Side-chain replacements in a minibinder against the protease Prp

A tyrosine in a loop marks this site on the ribosomal processing cysteine protease Prp from Lactobacillaceae. Most of the remaining site is helical, with aliphatic side chains set among threonines and glutamines. The starting design was a 63-residue minibinder with three helices. All structures and outcomes here were computed, and none was checked by experiment.

Target sequence: MIQVKVNQLTMPNKISITGHAQSGPYGQDIVCAAVSTLYSQLNEYLSDAEIADDGNHVYINVRTLDEGDKRLLTAFTGTVEQLAMQYPKNVTLTSGD

Starting binder sequence: MSRAELLNLAAKIAIAVSGDYFEDKGLTEDEIIEKAEKFLRRNKIDGVTEENLREAYAILKSH

In silico complex, binder last:
Amino acid sequence: MIQVKVNQLTMPNKISITGHAQSGPYGQDIVCAAVSTLYSQLNEYLSDAEIADDGNHVYINVRTLDEGDKRLLTAFTGTVEQLAMQYPKNVTLTSGD
Amino acid sequence: MSRAELLNLAAKIAIAVSGDYFEDKGLTEDEIIEKAEKFLRRNKIDGVTEENLREAYAILKSH
Repeated sequence: MIQVKVNQLTMPNKISITGHAQSGPYGQDIVCAAVSTLYSQLNEYLSDAEIADDGNHVYINVRTLDEGDKRLLTAFTGTVEQLAMQYPKNVTLTSGD
Repeated sequence: MSRAELLNLAAKIAIAVSGDYFEDKGLTEDEIIEKAEKFLRRNKIDGVTEENLREAYAILKSH
């Protein structure tokens, strides 16, 4: 199960992506691929973020938020939410305090 | 379409094909694009070409 946590209550904003989908043989990579694609979007386009990625855990500290960063995080969260609704056994999203 | 938008679109393809993809273990690319087009139309998302979808799907497959 992939767990995505987004905490925007403080600066830096914190995003964590942990675990990988343990998909059965019937679609095992599409959920991981989707999450990896969304992570790539953050990694490439956030203006000032500190990222630690050890292969199994991704931690992102968003150190500044311009208007583009805010729109990007909104698109990320909204898309992960839709993904979690379609694949609830494989992905969760928690918006944290 | 920008790369940021293509990356988001790639994830939306996974959303569009969810049930069929798990059951069938591999729709053809044409079938996947058709489902994605229907998903976009149902959600009133305009301005996405078939070429955009094929490029986004290629990105999805690379991950």

In the starting model, the binder's first helix supplied most of the interface, from a salt bridge between its Arg3 and the target's Glu44 to a backbone hydrogen bond between its Ala14 and that loop tyrosine, Tyr87. The following loop, the third helix and the terminal histidine also met the target.

The first variant put serine in place of the binder's Leu7, lysine in place of Tyr21, tyrosine in place of Phe22 and phenylalanine in place of Lys25. In this variant, predicted recognition of the target was poorer. Leu7, in the first helix, had rested against the target's Thr37 and Gln41. In the loop, Tyr21 had met the target's Gly27 and Ile30, Phe22 had met its Gly27 and Tyr87, and Lys25 had no lasting partner. No reliable bound arrangement emerged. Lost nonpolar packing was a plausible cause, though no single replacement could be blamed.

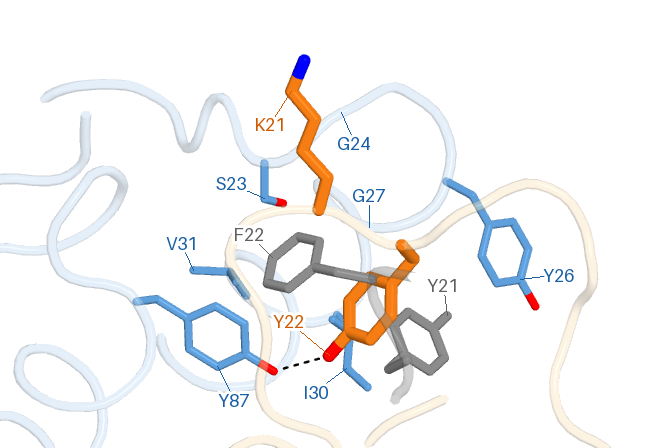
Tyrosine in place of Phe22 and lysine in place of Tyr21, with old side chains gray, new ones orange and target residues, including Gly27, Ile30 and Tyr87, blue. Throughout, dashed lines are the polar contacts of just the one model drawn; the text follows the consensus of the predictions, so the two can differ.

Following the introduction of histidine in place of Phe22, the binder was predicted to bind about as strongly as before. The smaller, more polar ring gave up the packing on the target's Gly27 and Tyr87, and the binder's Ala11 lost touch with the target's Ala34. The phenylalanine's contacts therefore seemed to contribute little. The starting design was kept.

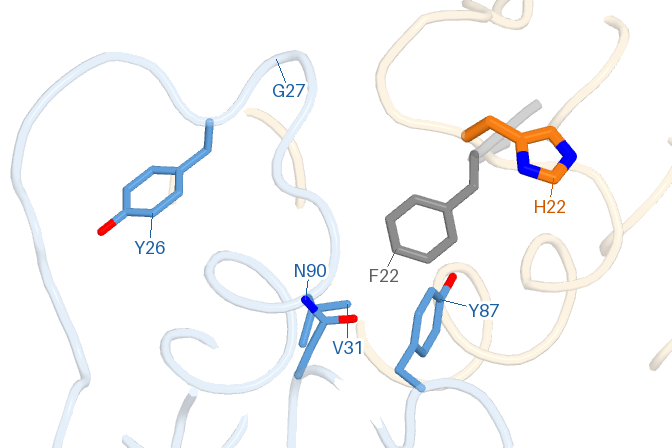
Histidine in place of Phe22, near the target's Gly27, Val31 and Tyr87.

Summary for phenylalanine in place of both Leu7 and Leu60: a predicted setback. Leu60, in the third helix, had lain against the target's Ile30, Ala33 and Ala34, and Leu7 against its Thr37 and Gln41. The variant could not be placed with confidence. Rigid rings may have been too bulky at one or both positions.

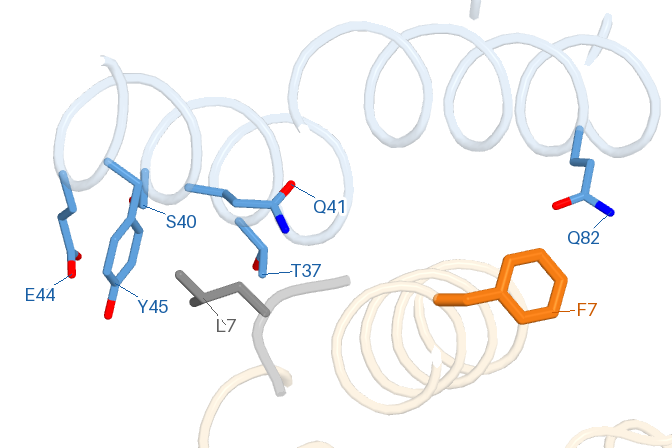
Phenylalanine in place of Leu7, laid onto the earlier design's pose beside the target's Thr37, Ser40 and Gln41.

In the variant with glycine in place of Ser18, predicted recognition was better. The serine, just past the first helix, had hydrogen-bonded to the target's Gln86 and leaned on its Tyr87. Glycine traded these for a backbone hydrogen bond to Tyr87, while the binder's Phe22 shifted from the target's Gly27 to Ile30. Glycine allows backbone angles that other residues resist, which may have let the loop settle against the tyrosine. This became the best design so far.

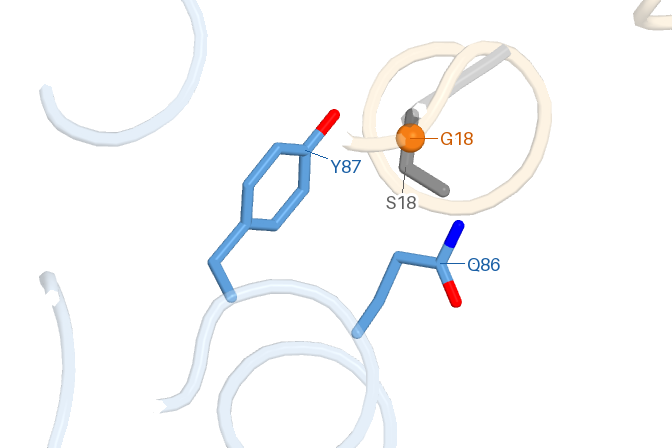
Glycine in place of Ser18, beside the target's Gln86 and Tyr87.

With isoleucine in place of Leu7, the binder was expected to bind far more weakly. In the Gly18 design, the leucine had sat against the target's Ser40 and Gln41, but its isomer gave no dependable complex. Isoleucine branches right beside the backbone, so shape was a likelier problem than size.

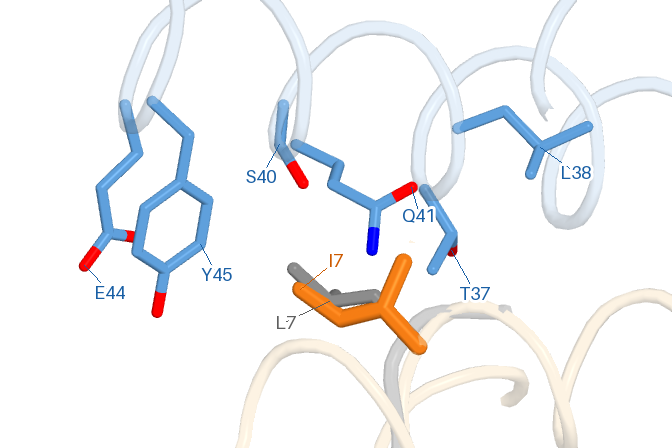
Isoleucine in place of Leu7, with the target's Thr37, Ser40 and Gln41.

Summary for methionine in place of Leu7: a large predicted improvement. Methionine kept the contacts with the target's Ser40 and Gln41 and also reached Thr37 and Glu44. Its flexible, unbranched chain probably followed the helix surface more closely. Elsewhere, the binder's His63 gained a hydrogen bond to the target's Thr37 as the binder's Ala10 lost contact with that residue, and Phe22 met the target's Gln28. Met7 was carried forward with Gly18.

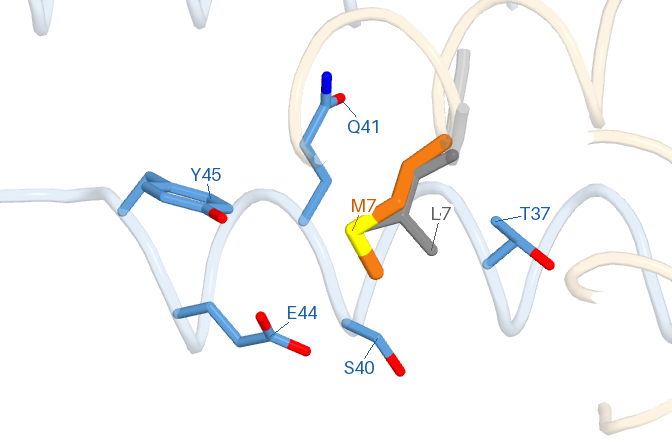
Methionine in place of Leu7, with the target's Thr37, Ser40, Gln41 and Glu44.

In the variant with valine in place of Glu23 and tryptophan in place of Leu60, modelled recognition was far poorer. No convincing binding position was found. Glu23, in the loop, had made no steady contact, whereas Leu60 had covered the target's Ile30, Ala33 and Ala34. Crowding by the large indole was the readier explanation, although an effect of valine on the loop could not be excluded.

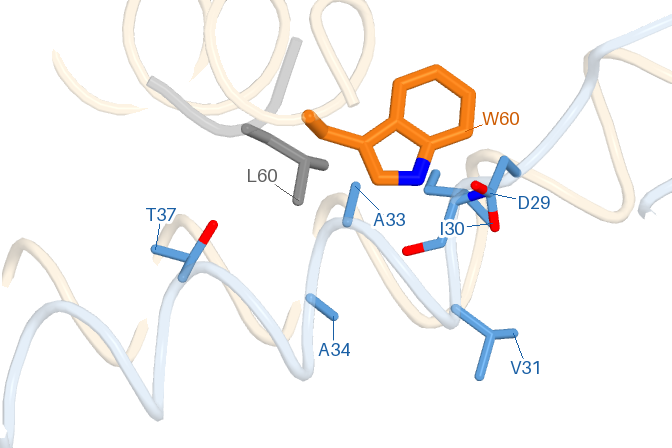
Tryptophan in place of Leu60, overlaid on the earlier design's pose near the target's Ile30, Ala33 and Ala34.

The next variant had serine in place of Asp24, arginine in place of Lys25, threonine in place of Leu60 and tyrosine in place of His63. Following these replacements, predicted binding was much weaker, and the bound geometry was uncertain. Neither Asp24 nor Lys25 had held a steady contact. His63, however, had nestled against the target's Ala33, Ser36 and Thr37 and hydrogen-bonded to Thr37 and Ser40. Tyrosine may have been unable to reproduce those bonds, and threonine offered less nonpolar surface than Leu60, but the effects were not separated.

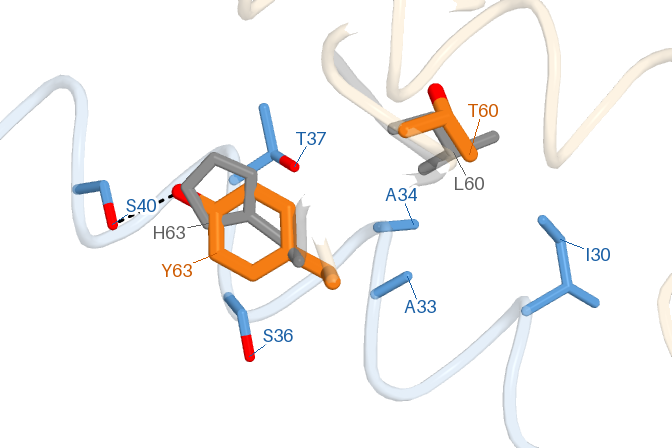
Tyrosine in place of His63 and threonine in place of Leu60, with the target's Ile30, Ala33, Thr37 and Ser40.

Summary for tryptophan in place of Ile15: a large predicted setback. The isoleucine, in the first helix, had packed against the target's Gln82 and Leu83. Tryptophan left no trustworthy model of the complex, suggesting that the space between these helices could not take so large a ring.

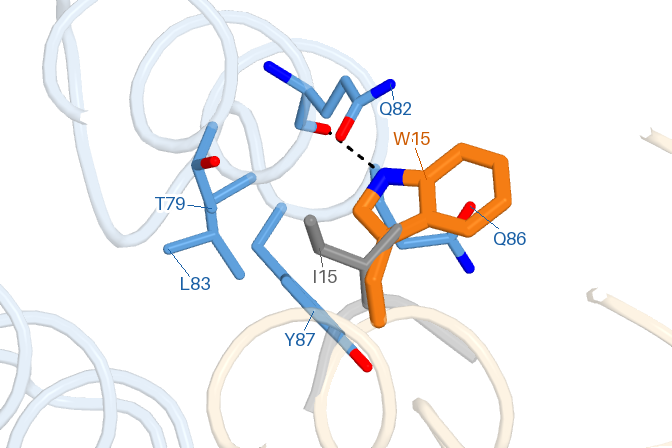
Tryptophan in place of Ile15, among the target's Gln82, Leu83 and Gln86.

In the variant with histidine in place of Met7, computed recognition was far poorer. Histidine still touched the target's Thr37, Ser40 and Gln41 but no longer reached Glu44. The binder's Phe22 also came away from the target's Gln28 and Tyr87, and His63 lost its hydrogen bond to the target's Ser40. A stiff, polar ring here may have disturbed the seating of the whole binder.

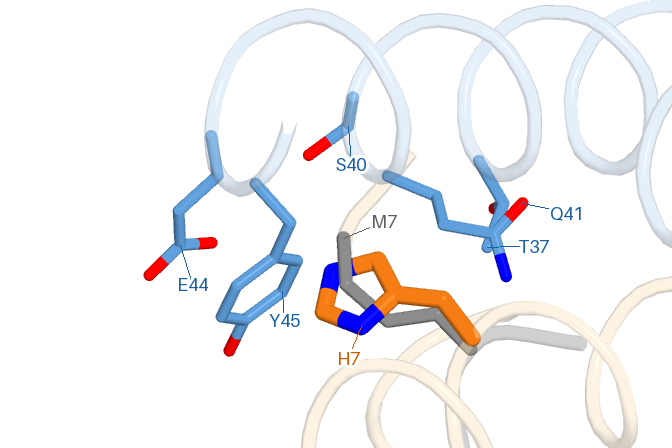
Histidine in place of Met7, beside the target's Thr37, Ser40, Gln41 and Glu44.

Following the pairing of valine in place of Ile15 with proline in place of Gly19, the binder was predicted to bind more strongly. Valine preserved the packing on the target's Gln82 and Leu83 and added a backbone hydrogen bond to Gln86. The loop glycine had only grazed the target's Gln86, and proline merely brushed that residue and Tyr87. The binder's Ala11 also gained contact with the target's Ala34, and Lys12 a hydrogen bond to the target's Thr79. The smaller valine may have allowed a closer approach, though proline could have contributed by stiffening the loop. Both entered the best design so far.

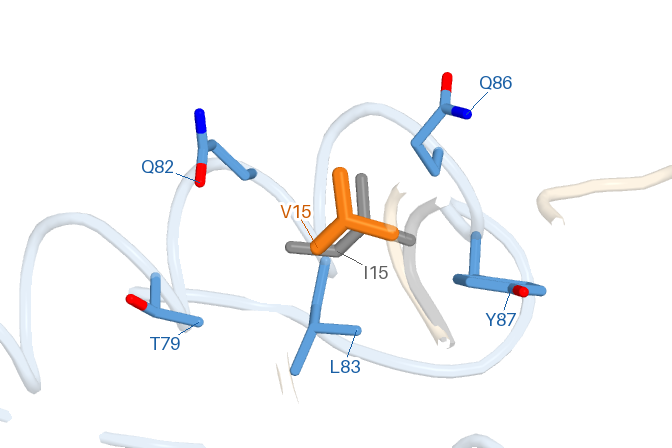
Valine in place of Ile15, with the target's Thr79, Gln82, Leu83 and Gln86.

Summary for tryptophan in place of Phe39: a neutral change in the prediction. From the second helix, phenylalanine had scarcely reached the target's Gln82, while the larger ring rested against it. The added contact apparently counted for little, and the replacement was not adopted from this variant.

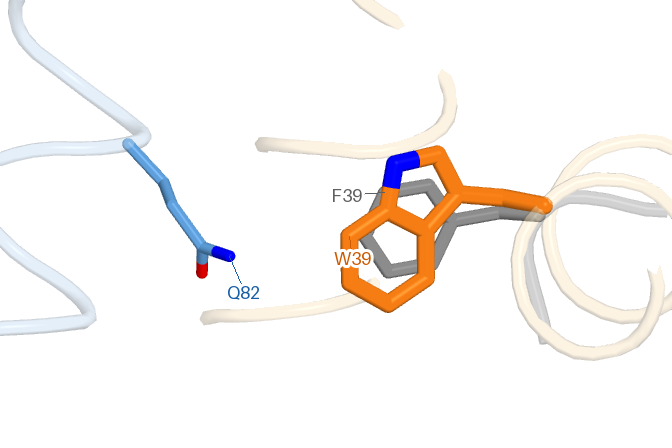
Tryptophan in place of Phe39, next to the target's Gln82.

In the variant with valine in place of Ile32, predicted recognition was intact. Neither side chain made lasting contact from this position in the second helix. The binder's loop adjusted, with Pro19 meeting the target's Gln86, Phe22 meeting its Ile30 and Tyr21 leaving its Gln28, but with no evident net benefit. Ile32 stayed.

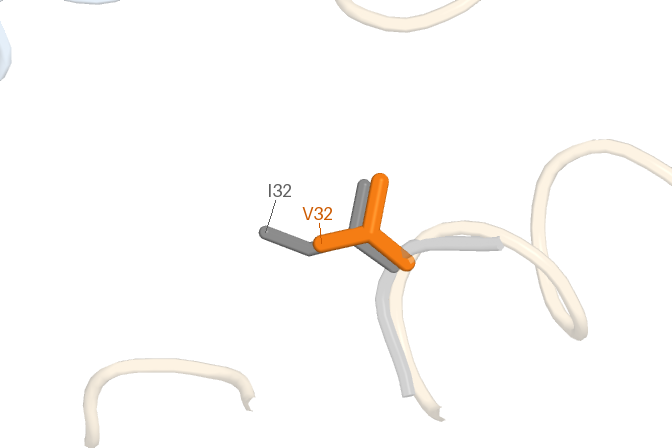
Valine in place of Ile32, with no target residue near enough to be drawn.

With valine in place of Ala14 and proline in place of Gly18, the binder was expected to bind more weakly. Ala14 had touched the target's Ile30; valine extended this to Val31, Ala34, Leu83 and Tyr87 and kept the backbone bond to Tyr87. Proline lost Gly18's bond to that tyrosine, although the binder's Val17 gained one. Val15 lost its bond to the target's Gln86, and Tyr21 left the target's Gln28 and Ile30. Broader packing apparently did not offset these losses, which either replacement might have caused.

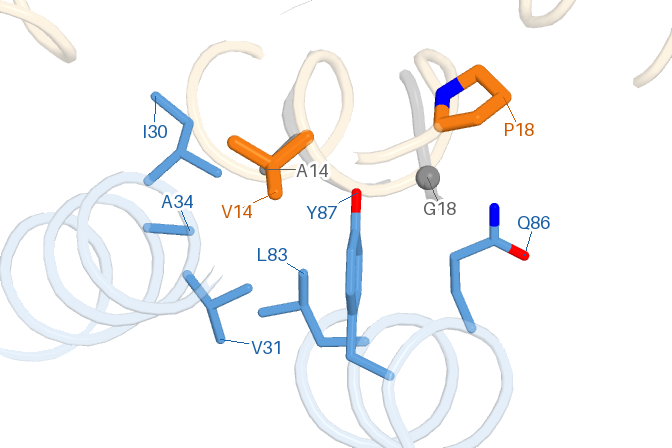
Valine in place of Ala14 and proline in place of Gly18, with the target's Ile30, Leu83, Gln86 and Tyr87.

Summary for methionine in place of Ala14: a large computed setback. Alanine had fitted against the target's Ile30 with its backbone bonded to Tyr87, whereas the methionine variant found no well-defined position. A long side chain probably lacked room where the first helix ran so close to the target.

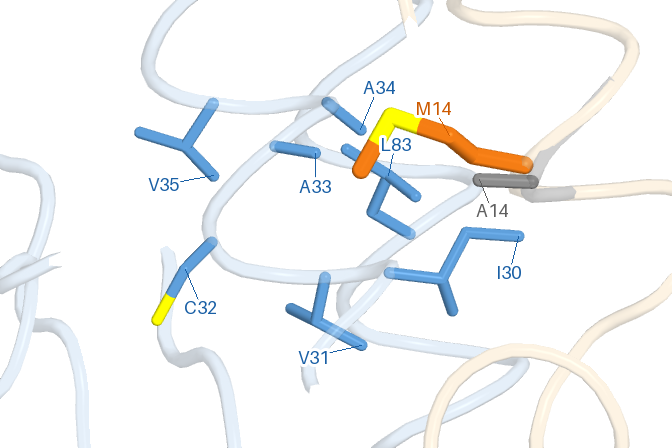
Methionine in place of Ala14, laid onto the earlier design's pose among the target's Ile30, Val31, Ala34 and Leu83.

In the variant with histidine in place of Asn8 and valine in place of Ala14, predicted recognition was poorer. Histidine, in the first helix, kept asparagine's hydrogen bond to the target's Thr79, and also packed against Ala75 and bonded to its backbone. Valine again broadened its contacts. However, the binder's Lys12 and Val15 lost their bonds to the target's Thr79 and Gln86 respectively, and Tyr21 left the target's Gln28. The Val15 and Tyr21 losses appeared in both Val14 variants, hinting that valine acted as a wedge, but it was never tested alone.

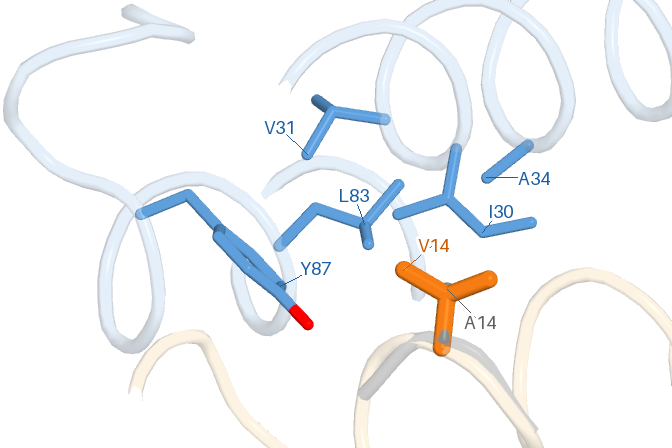
Valine in place of Ala14, with the target's Ile30, Val31, Ala34, Leu83 and Tyr87.

Following the introduction of proline in place of Ala14 and serine in place of Gly18, modelled binding was far weaker. Both original residues had made backbone hydrogen bonds to the target's Tyr87, and the variant gave no credible complex. Proline may have distorted the first helix, while serine reversed an earlier favorable replacement, so both could have contributed.

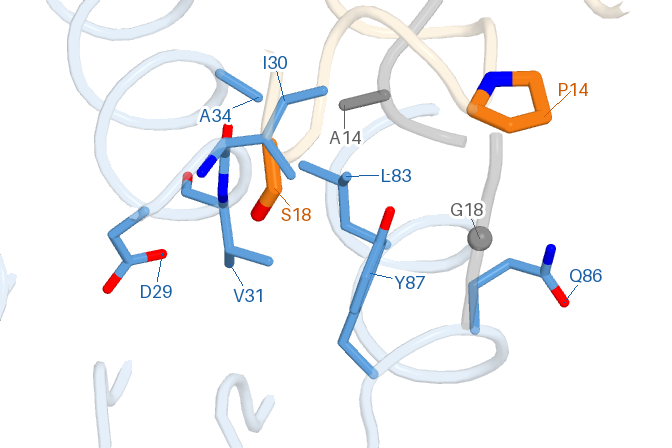
Proline in place of Ala14 and serine in place of Gly18, overlaid on the earlier design's pose near the target's Ile30, Gln86 and Tyr87.

Another variant carried aspartate in place of Met7, leucine in place of Ala11, aspartate in place of Tyr21 and valine in place of Leu60. In summary, it was a large predicted setback, and its placement was unresolved. Met7 had stretched from the target's Thr37 to Glu44, and Ala11 had faced the target's Ala34 and Leu38. Tyr21 and Leu60 had both touched the target's Ile30. Charge at packing positions, repulsion from Glu44, crowding at position 11 and shorter reach at position 60 were all possible causes.

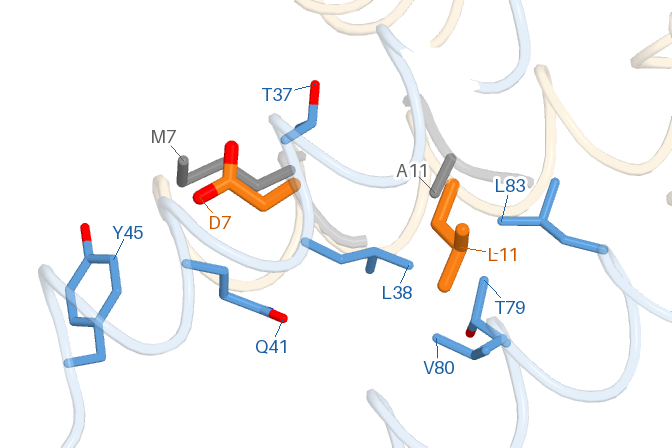
Leucine in place of Ala11 and aspartate in place of Met7, laid onto the earlier design's pose beside the target's Thr37, Leu38, Gln41 and Leu83.

The next variant put glycine in place of Pro19, tryptophan in place of Tyr21, proline in place of Gly26 and tryptophan in place of Phe39. Its predicted recognition of the target was better. Trp21 retained tyrosine's packing on the target's Gln28 and Ile30 and added a hydrogen bond to the Gln28 backbone. Trp39 again rested on the target's Gln82, Gly19 only skimmed its Gln86, and loop position 26 still had no steady partner. Since Trp39 alone had been neutral, Trp21 was a plausible contributor, but altered loop flexibility could also have mattered. All four replacements were kept.

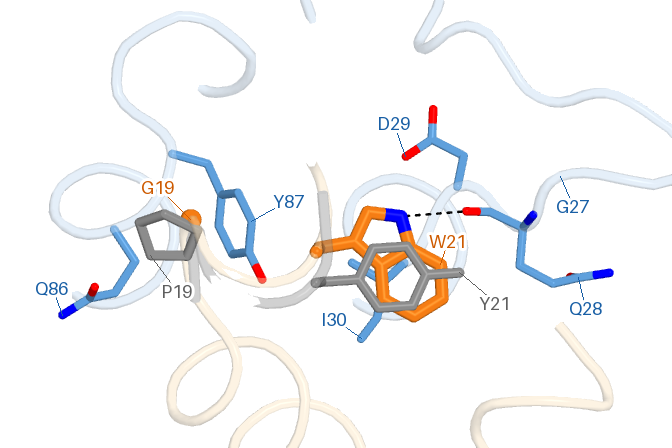
Tryptophan in place of Tyr21 and glycine in place of Pro19, with the target's Gln28, Ile30, Gln86 and Tyr87.

That variant was the best overall, with a confidently modelled interface and far better predicted binding than the start. It differed from the starting binder by Met7, Val15, Gly18, Trp21, Pro26 and Trp39.

Final binder sequence: MSRAELMNLAAKIAVAVGGDWFEDKPLTEDEIIEKAEKWLRRNKIDGVTEENLREAYAILKSH

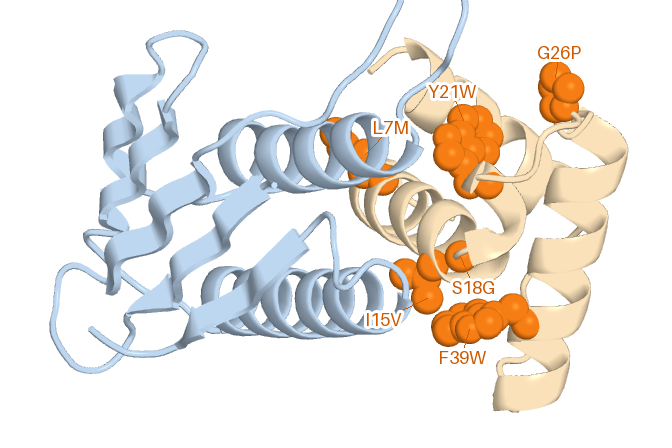
The whole final complex, with the target pale blue, the binder pale orange and side chains that differ from the start as orange spheres.

Against this target, the predictions favored a closely seated first helix. The clearest preferences, each tested alone, were flexible methionine at binder position 7, against the target's Thr37, Ser40 and Gln41, and glycine at position 18, presenting backbone to the target's Tyr87. Small nonpolar residues at binder positions 11, 14 and 15 suited the target's Ile30, Ala34, Leu38 and Leu83. Around them, Arg3 paired with the target's Glu44, Ala4 met its Gln41 and Tyr45, and Asn8 and Lys12 bonded to its Thr79, although these polar contacts were not tested individually.

Beyond that helix, the favored design had an aromatic hydrogen-bond donor at position 21 beside the target's Gln28 and Ile30, leucine at 60 over the target's Ile30, Ala33 and Ala34, and histidine at 63 bonded to its Thr37 and Ser40. Evidence for these came only from combined replacements. The predictions argued most directly against isoleucine or histidine at 7, methionine at 14 and tryptophan at 15, and more tentatively against proline at 14 or 18 and large rings at 60. They favored side chains that fitted the available space, and extra contact alone did not reliably improve predicted binding.